# Side-chain changes in an antibody Fv against a DUF4258 protein

The target is a bacterial DUF4258 domain-containing protein.

Target sequence: MKRIYYTPHLELRLELREIPYNLPKNIYQTSKERYFDTETRKLIAVKLVKYKNKIRELTIIYEETEKEIKLITIHPLKIYQKISRIKSGRWQKL

Starting Fv, with heavy chain (HC) and light chain (LC) each numbered sequentially: VH: QVQLVQSGAEVKKPGSSVKVSCKASGGTNNNYFIHWVRQAPGQGLEWMGIIYIPSGEAYYNQRFKGRVTITADESTSTAYMELSSLRSEDTAVYYCARWDNSNPTIDAIDVWGQGTLVTVSS VL: DIVMTQTPLSLSVTPGQPASISCRSSQSVIAVDGIDRLHWYLQKPGQSPQLLIYEVSNRFSGVPDRFSGSGSGTDFTLKISRVEAEDVGVYYCMQGFRVKPTFGQGTKLEIK

This is the structural model for those sequences.
Amino acid sequence: MKRIYYTPHLELRLELREIPYNLPKNIYQTSKERYFDTETRKLIAVKLVKYKNKIRELTIIYEETEKEIKLITIHPLKIYQKISRIKSGRWQKL
Amino acid sequence: QVQLVQSGAEVKKPGSSVKVSCKASGGTNNNYFIHWVRQAPGQGLEWMGIIYIPSGEAYYNQRFKGRVTITADESTSTAYMELSSLRSEDTAVYYCARWDNSNPTIDAIDVWGQGTLVTVSS
Amino acid sequence: DIVMTQTPLSLSVTPGQPASISCRSSQSVIAVDGIDRLHWYLQKPGQSPQLLIYEVSNRFSGVPDRFSGSGSGTDFTLKISRVEAEDVGVYYCMQGFRVKPTFGQGTKLEIK
Repeated sequence: MKRIYYTPHLELRLELREIPYNLPKNIYQTSKERYFDTETRKLIAVKLVKYKNKIRELTIIYEETEKEIKLITIHPLKIYQKISRIKSGRWQKL
Repeated sequence: QVQLVQSGAEVKKPGSSVKVSCKASGGTNNNYFIHWVRQAPGQGLEWMGIIYIPSGEAYYNQRFKGRVTITADESTSTAYMELSSLRSEDTAVYYCARWDNSNPTIDAIDVWGQGTLVTVSS
Repeated sequence: DIVMTQTPLSLSVTPGQPASISCRSSQSVIAVDGIDRLHWYLQKPGQSPQLLIYEVSNRFSGVPDRFSGSGSGTDFTLKISRVEAEDVGVYYCMQGFRVKPTFGQGTKLEIK
């Protein structure tokens, strides 16, 4: 429905960290765990995936408009970081 | 209207290094990439690498096997490309080029520097 | 690496006549948004390359409407409906997929 695209920064990070090109889109489309970050005002999708032969949670930071979904960056998420952000109210469950 | 102005032509001996500068002016947006592309005499365009200006993150064409280093000084809006262990086949015009596409309107290299001729001869 | 193959490598055209340049990629250059990251550049004699057509068919600012681009998948075409003297130079296709661009070999356009 809405157009999904990658920022140039995300594309560079995919190359630098050898992340499969379609993985950010796949995480965005299939994630069942989403937040709003009250500090950055960005949206967050989290998913447990196989990454470099290990099972890890990866986080997609994105923005949404009426017409577009902009995927901004991807990074591993440590469980203590997630818990801290949720408990502090910084990340609000969607 | 961003302009990219490069440093002047250089003559180098084999085995030495060259560092070419690329200064951006006329723009207000720091969220862009600088590509480096070279063109040997009478030949086509060869991509060397890219740098994201705000972070200094760089990614290189593996054909150069660590001989190329791309850096940036955000405070002066200047990118640098250094090519080491020069050979005669490195004689080329070296271009910097901007890619500023944070949205889907234009996703292409849109501004090129004037080029810097580097001549490698014994 | 994605190999870009241009044909012809040289083209001699009478002023006012059409010209057509083909570009083929060794694999798909479609980004996550479904748009082919295929672009065309013109390098006039003694000058830096300049953007002509971006994302297959969009003319860059200031480019005359006699230039048009088309194609999809791995096959792309640049057309000039009526060649003028100022169109002389080398035309390159370029793919910008995944931040590592590669260029076609170039097509030299000359006036008969």

All structures and binding effects described here are computed, not measured.

## The heavy-chain loops

The first candidate changes HC Tyr59 to Asp and scores far below the starting design. In CDR-H2, the tyrosine lies against target Glu15 and Leu16. Aspartate would remove that aromatic surface and bring a negative charge near Glu15, a plausible cause, although the variant cannot be placed reliably on the target. Tyrosine is retained.

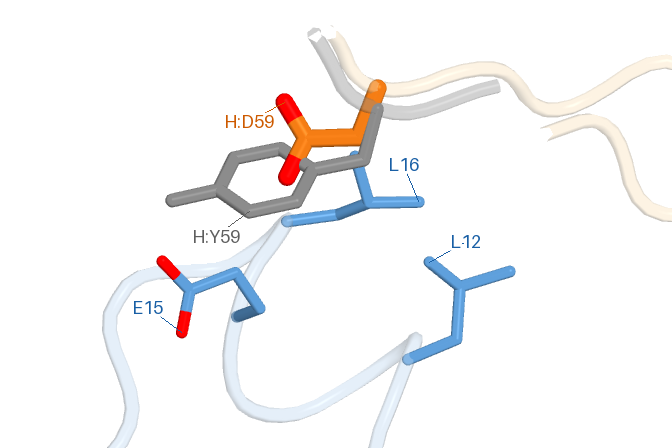
HC Tyr59 to Asp beside target Leu12, Glu15 and Leu16, with the old side chain gray, the new one orange and target residues blue. The close-ups each come from a single predicted structure, whose polar contacts are dashed; the text goes by what most predictions agree on, which may be fewer bonds.

Changing HC Asp107 to Asn gives a large predicted gain. Neither side chain makes a steady target contact from this CDR-H3 position, and LC Arg98 loses its packing against target Glu15, so the contacts do not explain the result. Removing the charge may favor a suitable loop conformation. This candidate becomes the current lead.

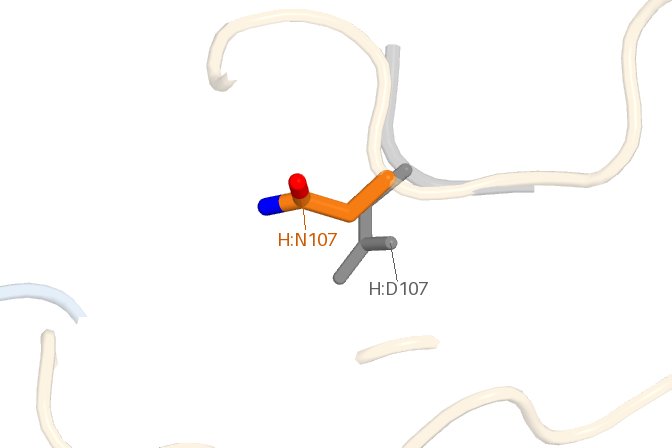
HC Asp107 to Asn, with no target residue near enough to be drawn.

With HC Phe33 to Val, predicted binding is improved. The phenylalanine in CDR-H1 covers target Pro8, His9 and Leu12, whereas valine reaches only Pro8. Elsewhere, HC Pro104 now meets target Glu68, while target Arg3 gains packing from LC Ile35 and a salt bridge from LC Glu55. The smaller side chain may let the other loops settle closer. Val33 joins Asn107 in the HC of the current lead.

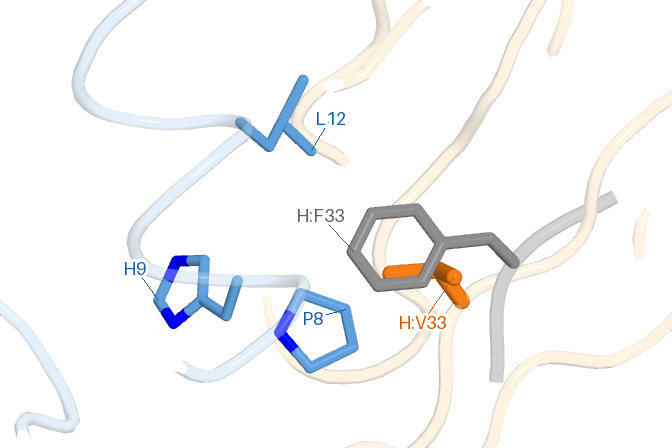
HC Phe33 to Val, shown with target Pro8, His9 and Leu12.

## The light-chain loops and their heavy-chain partners

A candidate combining HC Glu57 to Asp, HC Pro104 to Gly and LC Arg98 to Phe is predicted to bind much worse than the current lead. The shorter HC Asp57 touches target Leu12 and Leu16 but lacks glutamate's hydrogen bond to His9 and salt bridge with Arg13. Glycine gives up proline's contacts with target Arg3, Tyr5 and Glu68. LC Phe98 lies against target Pro8 and Glu11, abandoning the Glu15 salt bridge and Tyr21. Any of these losses could matter, and none of the changes is kept.

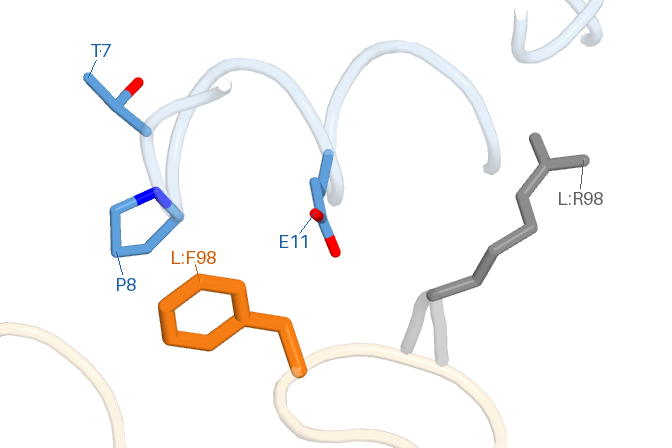
LC Arg98 to Phe near target Thr7, Pro8 and Glu11, with the old binder laid onto the new pose.

The modelled interaction gets weaker on changing LC Phe97 to Gln. This CDR-L3 phenylalanine rests against target Tyr21, while glutamine only grazes Tyr21 and Glu11. HC Pro104 also loses its hold on target Arg3 and Glu68. A flexible amide seems a poor substitute for contact between aromatic rings, and phenylalanine stays.

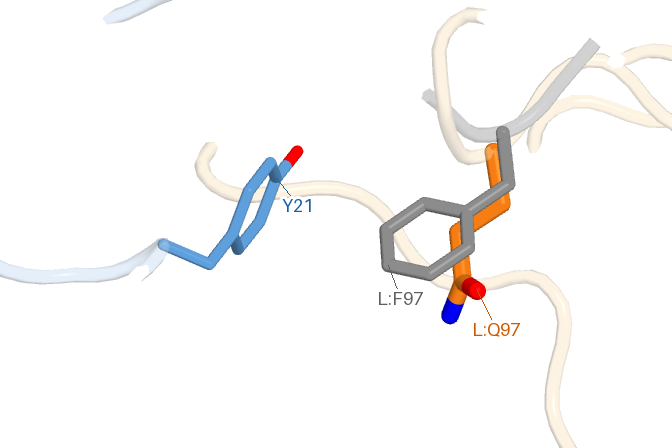
LC Phe97 to Gln beside target Tyr21.

Together, HC Asn101 to Asp, HC Ser102 to Asp and LC Val32 to Tyr produce a predicted loss. HC Asp101 adds packing against target Thr7 and Pro8, and HC Asp102 replaces a backbone hydrogen bond to target Lys70 with a salt bridge. In CDR-L1, Tyr32 bonds to the backbone of target Tyr6 but lacks valine's backbone bond to Tyr21. Nearby, LC Asp33 and Ile35 stop packing against target Arg3. The bulky ring may displace its loop, but the effects cannot be separated, and the set is dropped.

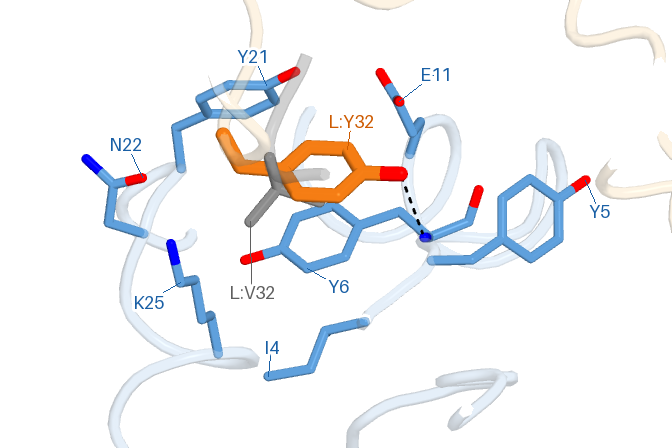
LC Val32 to Tyr among target residues including Tyr5, Tyr6, Tyr21 and Lys25.

Predicted binding is essentially unchanged by LC Ile35 to Glu. The isoleucine leans on target Arg3, and glutamate, despite its complementary charge, finds no lasting partner. That packing therefore appears dispensable, though the current lead keeps isoleucine.

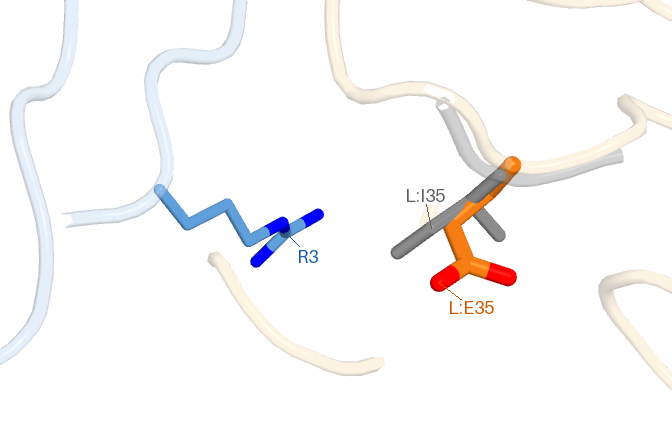
LC Ile35 to Glu, shown with target Arg3.

Changing LC Val99 to Leu brings a large predicted loss. From CDR-L3, valine fits against Glu11, Leu12 and Glu15 on a target helix, but leucine misses Glu15. The HC contacts shift as well: Val33 leaves target Pro8, Tyr52 moves from His9 to Pro8, Glu57 leaves Leu16, and Asn103 picks up Tyr5. Such widespread rearrangement suggests that the longer side chain alters how the helix sits between the chains. Valine is retained.

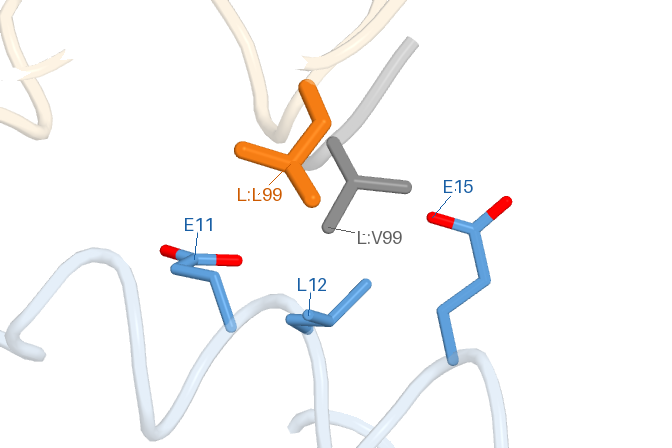
LC Val99 to Leu against target Glu11, Leu12 and Glu15.

The candidate with LC Phe97 to Leu scores below the current lead and is set aside. Leucine makes only glancing contact with target Tyr21 and Glu11, and HC Pro104 disengages from target Arg3, Tyr5 and Glu68. New hydrogen bonds, from HC Tyr59 to target Glu15 and from the HC Asn101 backbone to target Lys70, apparently do not compensate. Since both glutamine and leucine fall short, ring shape probably matters beyond hydrophobicity.

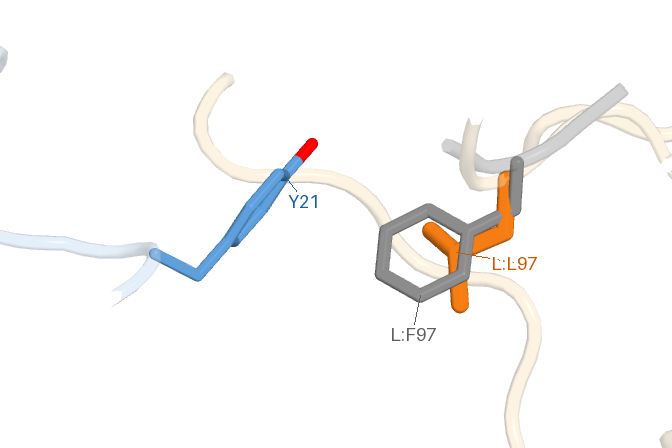
LC Phe97 to Leu next to target Tyr21.

## Around the target segment from Tyr5 to Leu12

Combining HC Val33 to Leu, HC Trp99 to Asn and LC Phe97 to Leu leaves predicted binding about the same. HC Leu33 reaches target Leu12 as well as Pro8, and HC Asn99 preserves tryptophan's contact with Pro8. LC Leu97 again only brushes target Tyr21. Because that LC change is unfavorable alone, the HC pair seems to offset it, though neither member is isolated. The current lead stands.

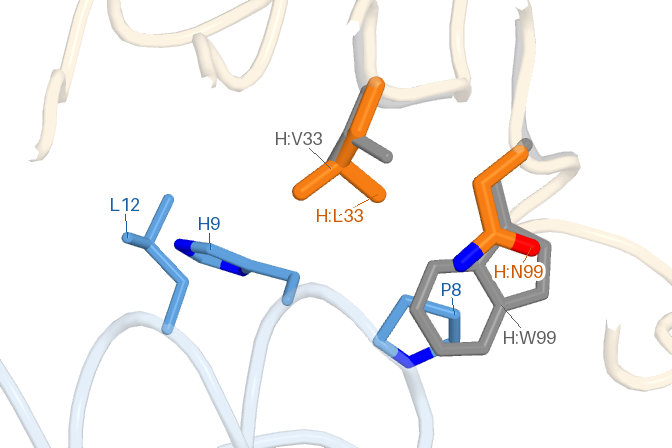
HC Val33 to Leu and HC Trp99 to Asn, with target Pro8, His9 and Leu12.

With HC Asp100 to Met, predicted binding is reduced. Both residues scarcely reach target Pro8, so the effect is probably indirect. HC Asn101 loses its hydrogen bond to the target His9 backbone, and CDR-L1 loses packing against target Arg3 and Tyr5. The aspartate, which is kept, may help to shape CDR-H3.

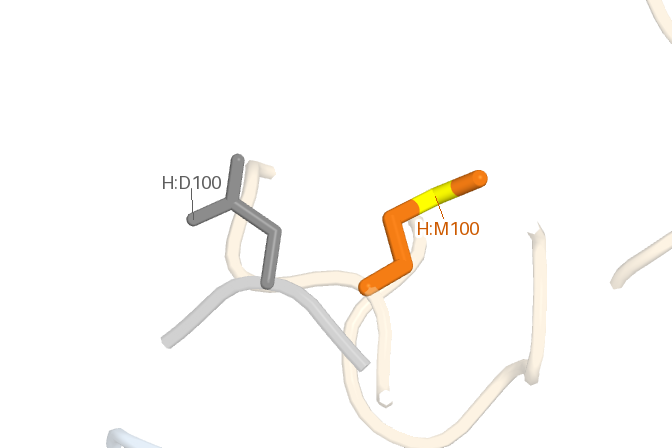
HC Asp100 to Met, with the old binder laid onto the new pose and no target residue close enough to draw.

Changing LC Val32 to Leu weakens the modelled interaction. Valine nestles among target Tyr5, Tyr6, Tyr21 and Lys25, with its backbone hydrogen-bonded to Tyr21 and Lys25. Leucine loses those bonds and the Tyr5 contact, and LC Phe97 parts from target Tyr21. A compact side chain probably lets the backbone approach closely, and valine stays.

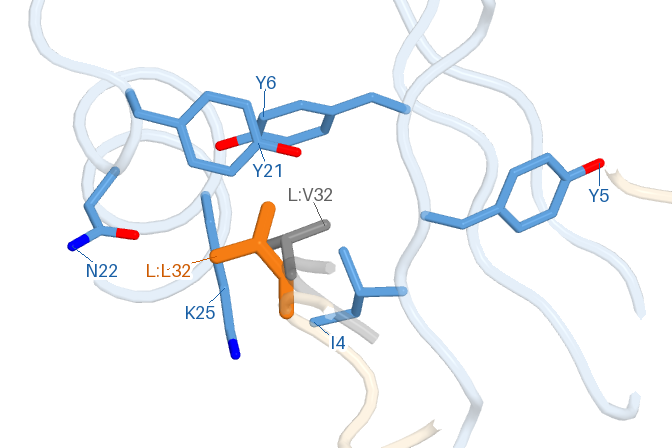
LC Val32 to Leu among target residues including Tyr5, Tyr6, Tyr21 and Lys25.

On its own, HC Asn101 to Asp scores below the current lead. Aspartate keeps the hydrogen bond to the target His9 backbone and adds packing against Thr7 and Pro8, but HC Pro104 loses its contacts with target Arg3 and Glu68. The local gain may come at the expense of the rest of CDR-H3. The change, which could also have contributed to the earlier combined loss, is not kept.

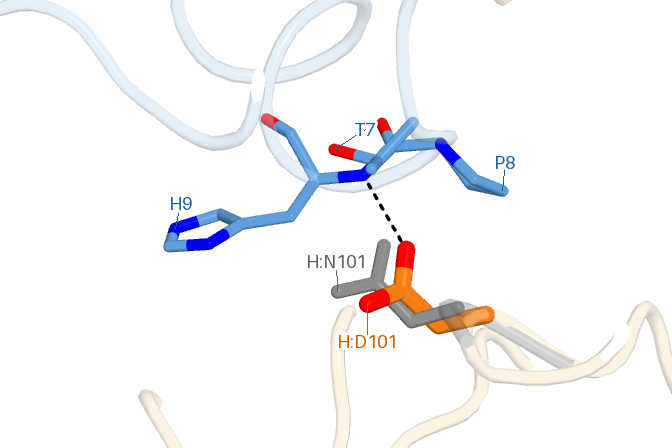
HC Asn101 to Asp beside target Thr7, Pro8 and His9.

A large predicted loss follows from HC Val33 to Glu. Valine sits against target Pro8, whereas the glutamate variant yields no dependable binding geometry and is discarded. Phenylalanine, valine and leucine all offer nonpolar surface here, so the likely cost is burying a charge beside the proline ring.

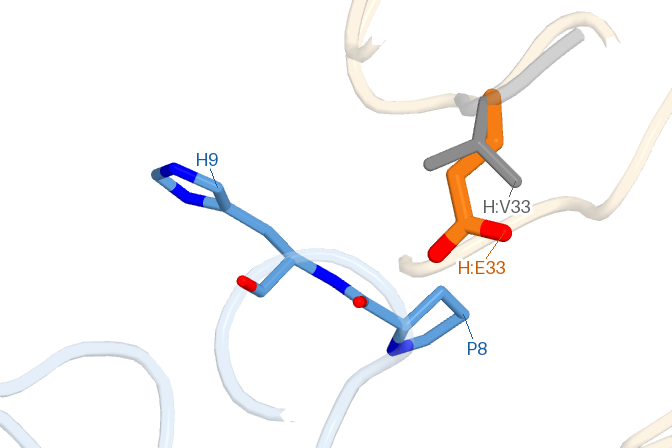
HC Val33 to Glu near target Pro8 and His9, with the variant laid onto the earlier design's pose.

## CDR-H3 and its flanking loops

The candidate carrying HC Asn107 to Asp, LC Ile35 to Asp and LC Arg37 to Tyr is predicted to bind far worse. In the current lead, HC Asn107 skims target Arg3 and Tyr5, LC Ile35 touches Arg3, and LC Arg37 puts a like charge near it. The variant's placement is too uncertain for new contacts to be read. Restoring HC Asp107 undoes a large predicted gain and may account for much of the loss, but the LC changes could contribute. None is carried forward.

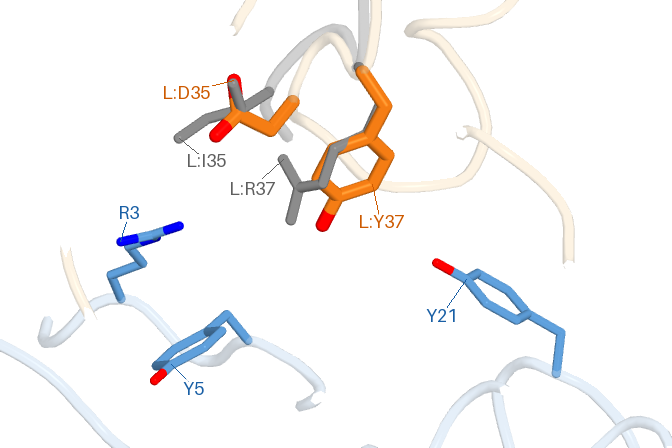
LC Arg37 to Tyr and LC Ile35 to Asp near target Arg3, Tyr5 and Tyr21, with the variant laid onto the earlier design's pose.

With HC Tyr32 to Phe, HC Val33 to Leu and HC Thr105 to Asp, the modelled interaction gets stronger. HC position 32 has no steady target contact before or after. HC Leu33 extends its packing from target Pro8 to Leu12, and HC Asp105 forms a salt bridge with target Lys67, where threonine had no regular partner. HC Trp99 and Asn107 gain packing against target Glu11 and Tyr5 respectively, while CDR-L1 gives up some against Arg3 and Tyr5. The added nonpolar contact and the charge pair are both plausible contributors, and the whole set is kept.

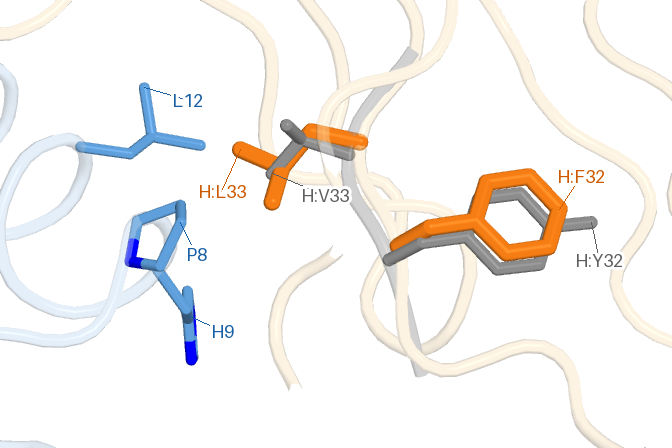
HC Val33 to Leu and HC Tyr32 to Phe, with target Pro8, His9 and Leu12.

## The interface as a whole

This last candidate is the best overall, with a confidently modelled interface and far better predicted binding than the start. It carries HC Tyr32 to Phe, Phe33 to Leu, Thr105 to Asp and Asp107 to Asn, with the LC unaltered.

Final sequence: VH: QVQLVQSGAEVKKPGSSVKVSCKASGGTNNNFLIHWVRQAPGQGLEWMGIIYIPSGEAYYNQRFKGRVTITADESTSTAYMELSSLRSEDTAVYYCARWDNSNPDINAIDVWGQGTLVTVSS VL: DIVMTQTPLSLSVTPGQPASISCRSSQSVIAVDGIDRLHWYLQKPGQSPQLLIYEVSNRFSGVPDRFSGSGSGTDFTLKISRVEAEDVGVYYCMQGFRVKPTFGQGTKLEIK

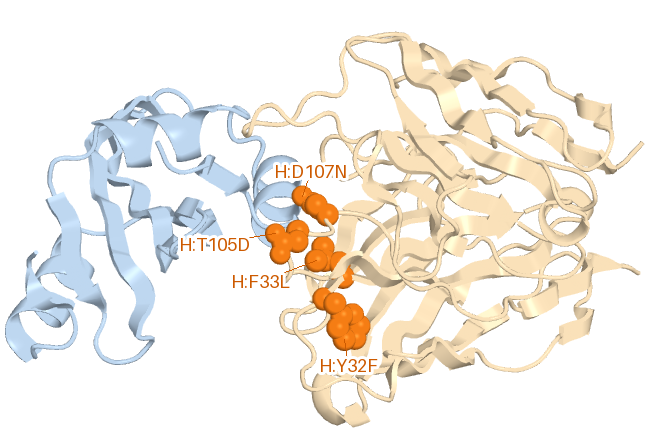
The final complex, with the target pale blue, the binder pale orange and side chains that differ from the start as orange spheres.

Along the target helix from Pro8 to Leu16, the predictions favor an aliphatic valine or leucine at HC 33, tyrosine at HC 59 and a compact valine at LC 99. Around target Tyr21, they favor valine at LC 32 and an aromatic phenylalanine at LC 97. Within CDR-H3, they prefer neutral asparagine at 101 and 107 but aspartate at 100.

Modelled salt bridges join HC Glu57 to target Arg13, HC Asp105 to target Lys67, LC Asp33 to target Arg3 and LC Arg98 to target Glu15, while HC Pro104 rests against target Tyr5 and Glu68. These contacts look worth preserving, although none of these binder positions is varied alone.

The predictions disfavor acidic residues at HC 33, 59, 101 and 107, lengthening LC Val32 or Val99 to leucine, and removing the ring at LC 97. They also suggest judging any new local contact against what the other loops lose.